Swapping side chains on a minibinder for a colicin D immunity domain protein

The target is a colicin D immunity protein domain-containing protein from Pseudomonas.

Target sequence: MDETISSYMILIKGYLAGAYSLERFSELYFELFKNEQSPLFEEAYGILDKLFGDLDAFTTNERLLQSDPDYYLGAEQVRHCIWCAYEALKGC

Starting binder: SLKEYLEEQIDIATDEYWEAKRRAEGMIIYGSGASPEEIEEAFDVKHAALRNFRGIPLAYQRLLLA

The predicted pose of the binder on its target:
């Protein structure tokens, strides 16, 4: 188990256990990912970068969702993305 | 150092992206009265800033692995 990935796994597990809102999770995740200073295994980086993009596309605003429905993600879709990232990181 | 330079560029690019994102999306969220062309231009700026931001962390990772 890679020590670098442990911080992301702890953060994601906390969200899945209901410890904080999706919005707070996104803030914490963005800070963790943008400040990553350790070399990451290539597969792990890809998983984390994809989750960044999914969280970045999340909105609760109906005007945004309508404006580009192929781009913006709703809460249920993003929760699924978080779960998928968690499962993918376990395989690392 | 190149490492420190890239770290600073990540911070700069992040701030620029989130400002551009807030501006572009705000035109839709708040119904600013902006023309379709003004909205399109704002999203072009957002997308260019996003491409810049995503490229720098990737370069940083490659440096760390070298």
């Amino acid at each position: 188990m890679d020590e670098t990935i442990s911080s992301y796994m702890i953060l994601i597990k906390g969200y899945l256990a209901g410890a904080y809102s999706l919005e707070r999770f996104s803030e914490l995740y963005f800070e963790l990912f943008k400040n990553e200073q350790s070399p990451l295994f290539e597969e792990a980086y890809g998983i984390l970068d994809k989750l960044f993009g999914d969280l970045d596309a999340f909105t609760t605003n109906e005007r945004l969702l309508q404006s580009d429905p192929d781009y913006y993600l709703g809460a249920e879709q993003v929760r699924h993305c978080i779960w998928c990232a968690y499962e993918a990181l376990k395989g690392c | 150092s190149l490492k420190e330079y890239l770290e600073e560029q990540i911070d700069i690019a992040t701030d620029e992206y989130w400002e551009a994102k807030r501006r572009a999306e705000g035109m839709i969220i708040y119904g600013s009265g902006a023309s379709p062309e003004e909205i399109e231009e704002a999203f072009d700026v957002k997308h260019a800033a996003l491409r810049n931001f995503r490229g720098i962390p990737l370069a940083y990772q490659r440096l760390l692995l070298a």

Nothing here is measured in a lab: every structure and every effect is a computer prediction.

Trial 1 is K46Y, in the binder's second helix, where the lysine only grazes the target's Y71 and Y72. Against the starting binder, the swap is predicted to be far better. The tyrosine lies against target D56 and hydrogen bonds to both D56 and Y71, while binder L50 also settles onto D56. A stiff ring with a hydroxyl tip probably bridges these residues in a way the flexible lysine does not. This design becomes the template, the best version so far and the base for further swaps.

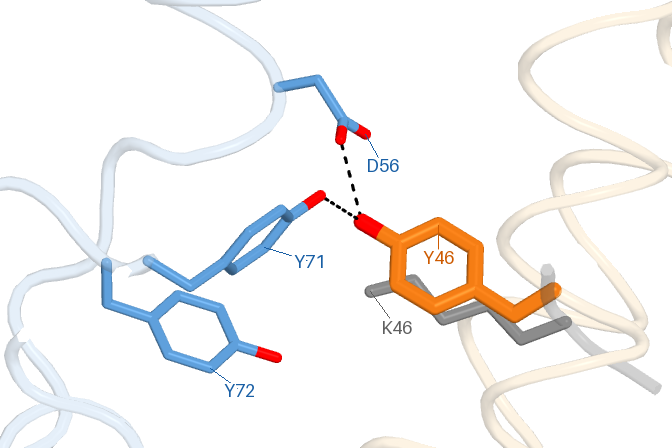
K46Y beside target D56, Y71 and Y72, with the old side chain in gray, the new one in orange and target residues in blue. Dashes in these pictures mark polar contacts in a single prediction; only those that persist from model to model count as bonds in the text.

Trial 2 is T14S+W18L+H47K. On the binder's first helix, T14 rests on target K34 and W18 on target F30; on the second, H47 rests on target Y71. Together, these swaps strengthen predicted binding, and all three enter the template. Each new side chain keeps the same partner. Elsewhere, binder L50 gains target F52, while binder F53 loses target F33. The helices may fit a little differently, but this trial alone cannot say which swap helps.

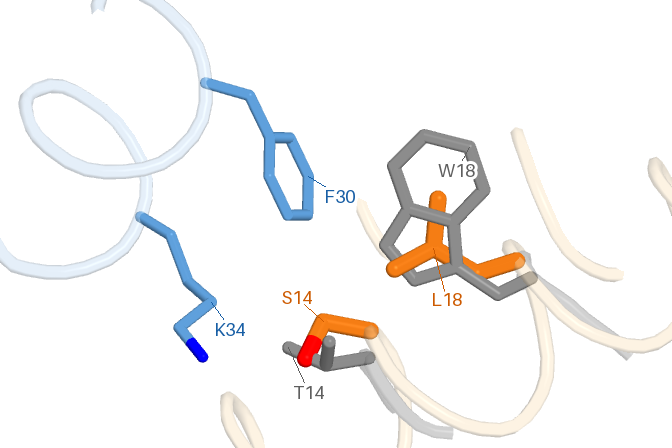
T14S+W18L with target F30 and K34.

Trial 3 is L18W, restoring tryptophan where the binder's leucine touches target F30. When this swap is modeled, the complex is destabilized, so leucine stays. Tryptophan still touches F30, and new contacts even appear elsewhere, so the contacts do not explain the drop. The large ring may simply fit less comfortably. This reversal suggests that W18L supplies at least part of the gain in trial 2.

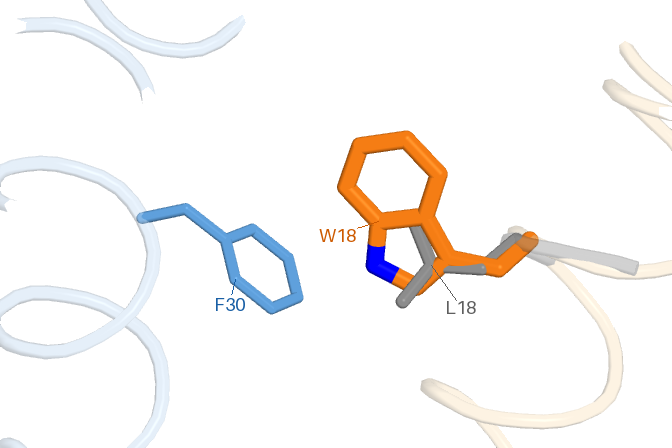
L18W next to target F30.

Trial 4 is I29Y, toward the end of the first helix. The isoleucine sits against target N61 and L64 and makes a backbone hydrogen bond to target R63. With tyrosine introduced, predicted affinity falls, and the template keeps I29. The ring holds on to N61 but loses both L64 and the hydrogen bond. A compact, branched side chain seems to suit this spot better than a long, flat one.

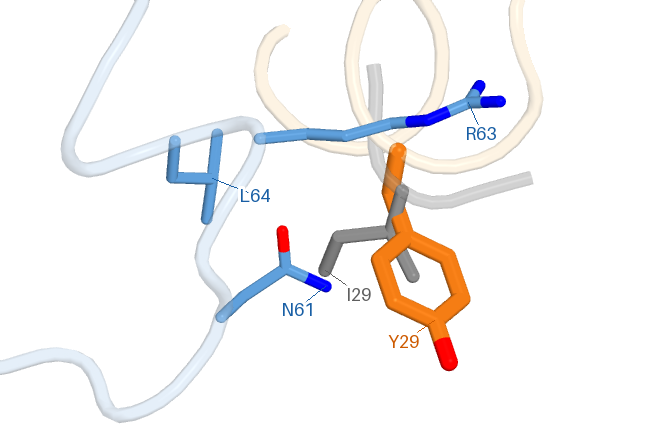
I29Y among target N61, R63 and L64.

Trial 5 is K47R, at a second-helix lysine that leans on target Y71. Compared with the template, the prediction is about equivalent, and the swap is not kept. Arginine preserves the positive charge but finds no consistent partner on the target, which suggests that the lysine's contact with Y71 contributes little.

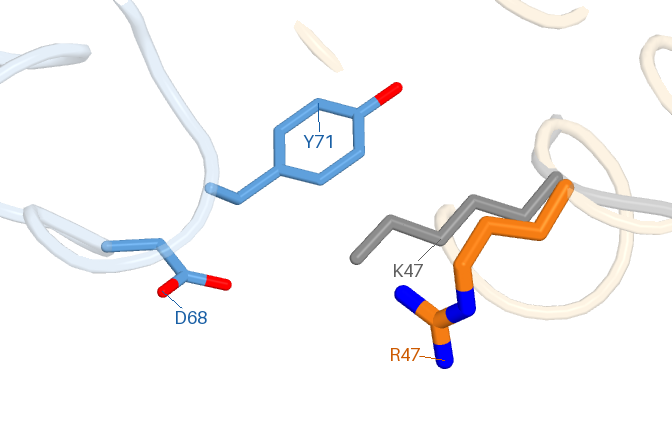
K47R near target D68 and Y71.

Trial 6 is R54I, in the second helix. The arginine forms a salt bridge with target D49, hydrogen bonds to that residue's backbone and lies against target F52. This swap in the binder weakens predicted binding, so R54 stays. Isoleucine touches target F33, D49 and F52, but its side chain can neither pair with a charge nor donate a hydrogen bond. The added greasy contact apparently cannot replace the polar hold on D49.

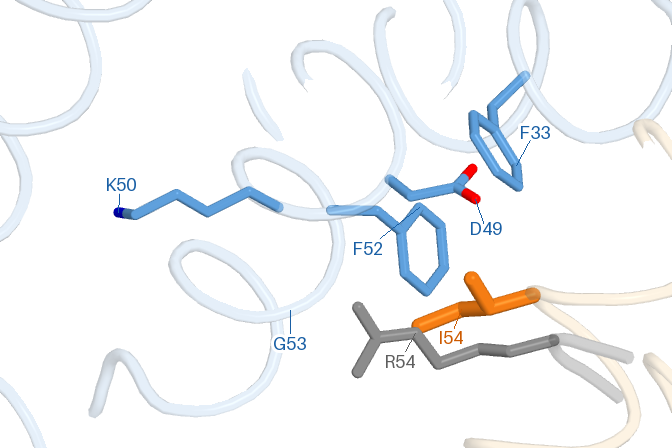
R54I with target F33, D49, K50, F52 and G53.

Trial 7 is F53L, one position earlier, where the binder's phenylalanine nestles against target F30, K34 and F52. Modeled with leucine, the complex is less stable, and the swap is dropped. Of those partners, leucine reaches only F52. Its neighbors lose out too: binder Y17 parts from target F52, and binder L18 from target F30. The ring probably fills out a cluster of aromatic side chains that involves both binder helices.

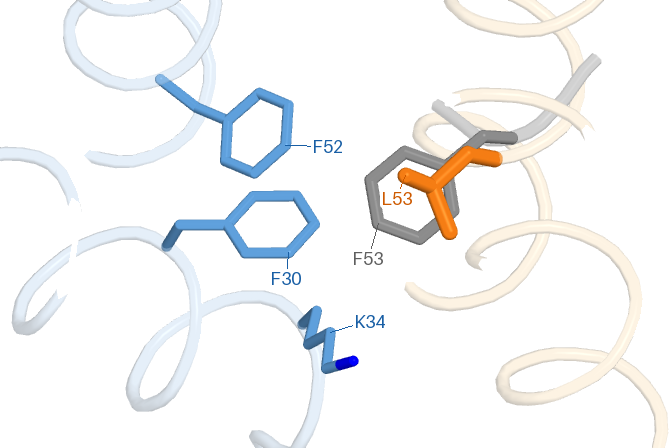
F53L beside target F30, K34 and F52.

Trial 8 is L65F, at the far end of the second helix, where leucine touches P39 in a target loop. With phenylalanine in place, predicted affinity holds about steady, and the template is unchanged. The ring spreads over target P39, L40 and F41. Covering more surface brings no clear benefit here, perhaps because the position lies at the edge of the interface.

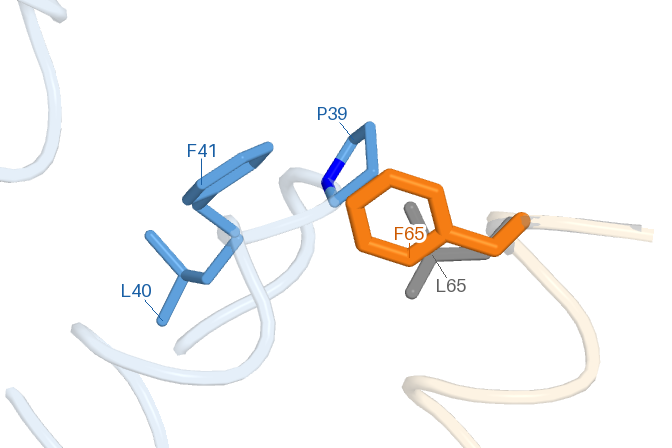
L65F along target P39, L40 and F41.

Trial 9 is I10Y, at a first-helix isoleucine that just brushes target K34. Set against the template, it is predicted to be far worse, so I10 remains. The tyrosine presses on K34 and hydrogen bonds to its backbone, while binder L50 loses target F52. These changes hardly account for so large a drop. One possibility is that making room for the ring disturbs how the helices sit.

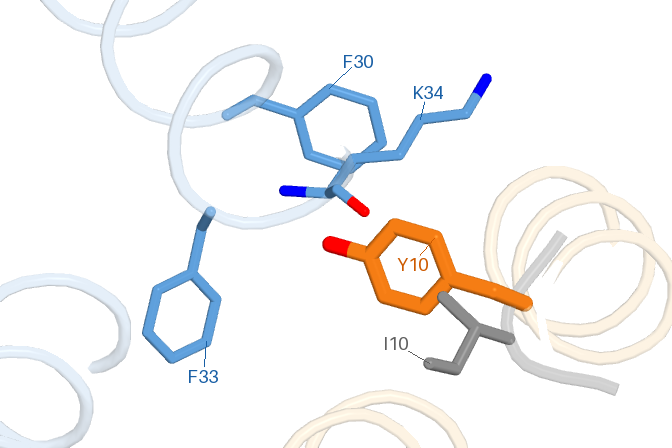
I10Y near target F30, F33 and K34.

Trial 10 is Y17F+K47R+L65E. Y17, in the binder's first helix, lies against target F30, F52 and D56 and hydrogen bonds to D56. Binder K47 touches target Y71, and binder L65 touches target P39. The combination weakens predicted binding and is set aside. F17 keeps the ring's contacts but lacks the hydroxyl for the hydrogen bond, R47 still meets Y71, and E65 scarcely reaches P39. Since K47R alone makes little difference, the likelier causes are the missing bond to D56, the loss of a greasy partner for P39, or both.

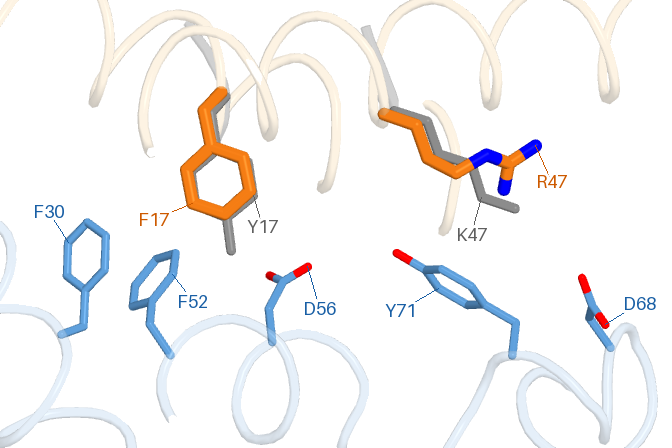
Y17F+K47R with target F30, F52, D56, D68 and Y71.

Trial 11 is E7Q, early in the first helix, where glutamate makes only glancing contact with target Q37. When this swap is modeled, the complex is essentially unaffected, and E7 stays. Glutamine skims target K34, N35 and Q37, and binder I10 comes to rest on K34. The negative charge at this outlying position appears to matter little.

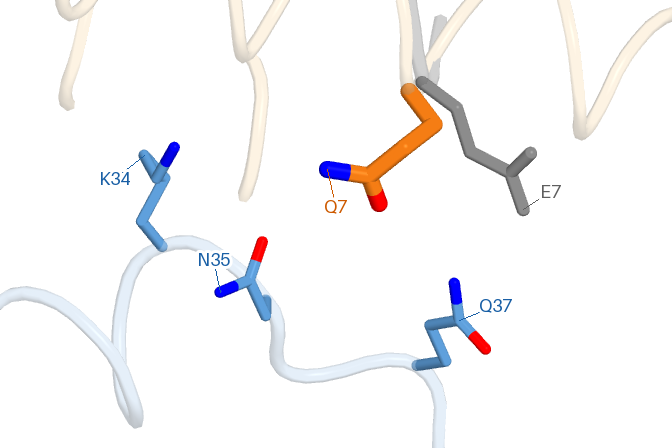
E7Q near target K34, N35 and Q37.

Trial 12 is L18F+I28W+R54H. Binder L18 touches target F30, and I28, further along the first helix, sits against target R63, L64 and S67. Binder R54 holds target D49 and F52. With all three introduced, predicted affinity falls sharply, and none is kept. F18 and W28 retain their partners, and W28 adds a hydrogen bond to the backbone of R63. H54 keeps F52 but loses both polar links to D49. Trials 3 and 6 make a ring at position 18 and the loss of arginine plausible causes, though the three effects cannot be separated.

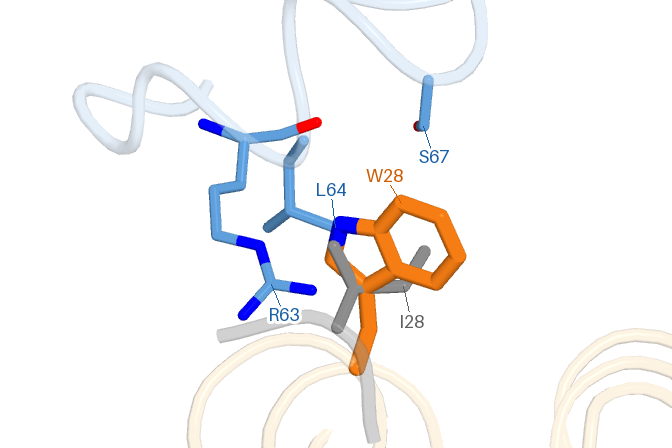
I28W beside target R63, L64 and S67.

Trial 13 is L50F, at a second-helix leucine resting on target F52 and D56. Relative to the template, the prediction is worse, and leucine is retained. Phenylalanine keeps both partners and adds target G53, but binder Y17 loses its contact with F52. The bigger side chain may crowd a patch that its neighbors already fill well.

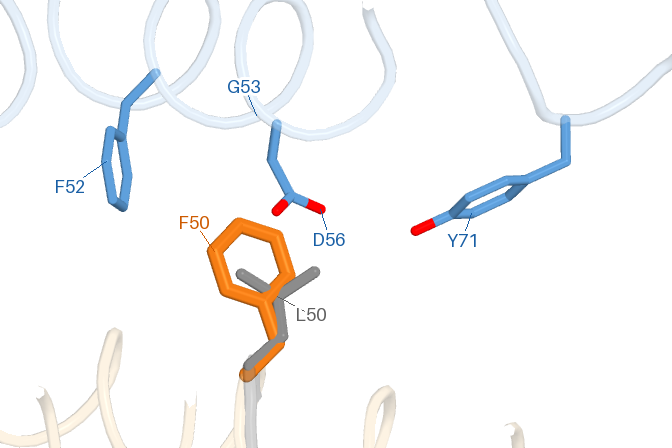
L50F with target F52, G53, D56 and Y71.

Trial 14 is F43Q, early in the second helix, where the ring lightly brushes target Y72. This swap leaves predicted binding much as it is and is not carried forward. Glutamine makes only a faint contact with target S67. Neither side chain engages the target closely, which probably explains why such different chemistry is tolerated.

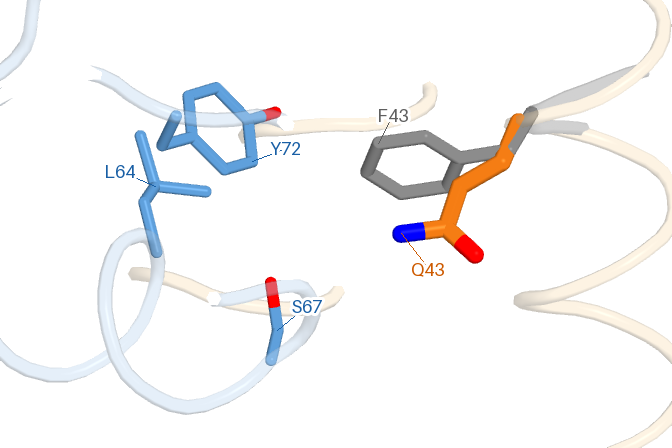
F43Q near target L64, S67 and Y72.

Trial 15 is F53M, returning to the binder ring that meets target F30, K34 and F52. When methionine is modeled there, the complex is destabilized, so F53 stays. Like leucine, methionine keeps only F52, and binder Y17 and L18 again lose target F52 and F30, respectively. Two greasy replacements giving the same pattern suggest that the ring's broad, flat shape matters beyond its hydrophobicity.

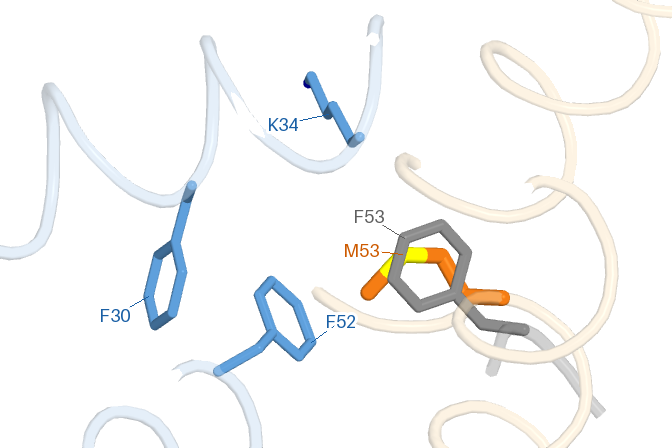
F53M beside target F30, K34 and F52.

Trial 16 is E7T+E25V+I29Q, all in the first helix. Binder E7 grazes target Q37, while E25 lies against target L64 and Y72 and hydrogen bonds to Y72. Binder I29 touches target N61 and L64, with its backbone bond to R63. With these swaps introduced, predicted affinity drops steeply, and the template stands. T7 still grazes Q37, V25 keeps only L64, and Q29 is left with a faint touch on N61. Binder I28 also loses target S67. This end of the helix seems to lose much of its grip, although no single swap can be blamed.

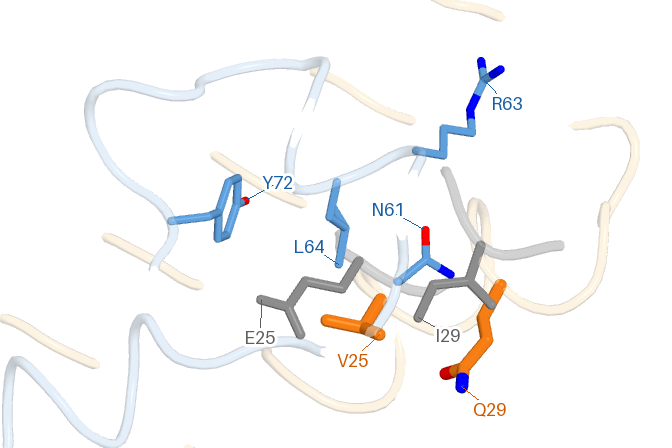
E25V+I29Q among target N61, R63, L64 and Y72.

Trial 17 is P57V, at a proline within the second helix that hardly reaches target Y45. Against the template, the swap is predicted to be better, and it is kept. Valine fits against target F33 and Y45, although binder L58 loses a backbone hydrogen bond to Y45. The gain may come from covering those aromatic rings. It may also reflect a more regular helix, since valine has the backbone NH that proline lacks.

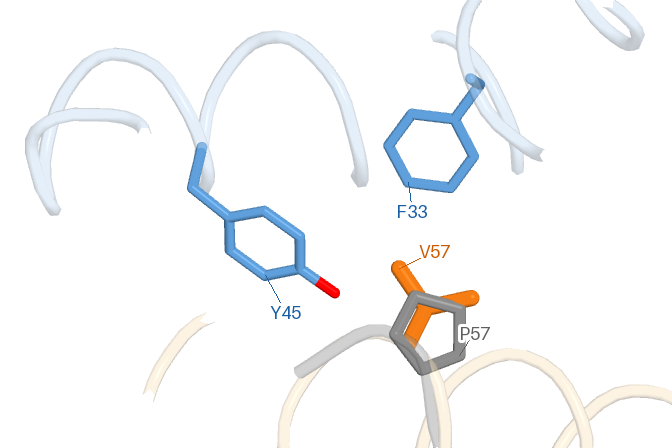
P57V with target F33 and Y45.

The best design overall carries T14S+W18L+K46Y+H47K+P57V. It is predicted to bind far better than the starting binder, and its interface is modeled with confidence.

Final binder: SLKEYLEEQIDIASDEYLEAKRRAEGMIIYGSGASPEEIEEAFDVYKAALRNFRGIVLAYQRLLLA

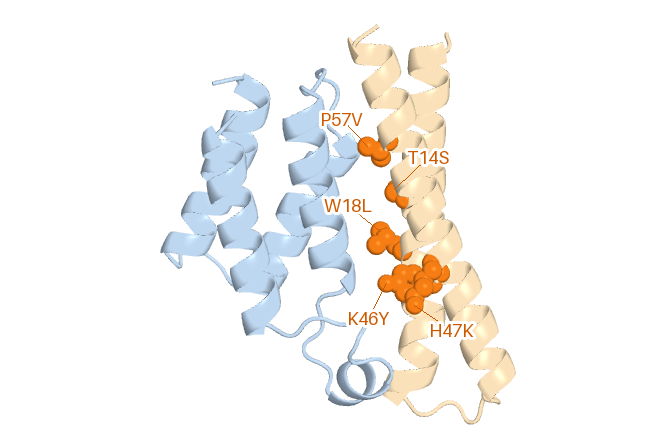
The whole final complex, with the target in pale blue, the binder in pale orange and the side chains that differ from the start as orange spheres.

For this target, the predictions favor a closely fitted hydrophobic center over its F30, F33, Y45 and F52. On the binder, that means phenylalanine at 53, surrounded by more modest side chains: leucines at 18 and 50, and valine in place of proline at 57. Around that center, they favor specific polar partners. Tyrosine at binder position 46, bonded to target D56 and Y71, gives the largest predicted gain, and arginine at 54 pairs with target D49. Binder Y17 and K21 also bond to target D56, and binder E25 to target Y72, though none of these is tested alone. Near target N61 and L64, the binder does best with a compact isoleucine at 29.

The predictions argue against larger aromatic rings at binder positions 10, 18, 29 and 50, against trading the ring at 53 for leucine or methionine, and against giving up the arginine at 54. The binder tolerates glutamine at 7 or 43, arginine at 47 and phenylalanine at 65 without clear gain. Extra contact alone is a poor guide here: the favored side chains suit the target's local shape and chemistry while leaving the central packing in place.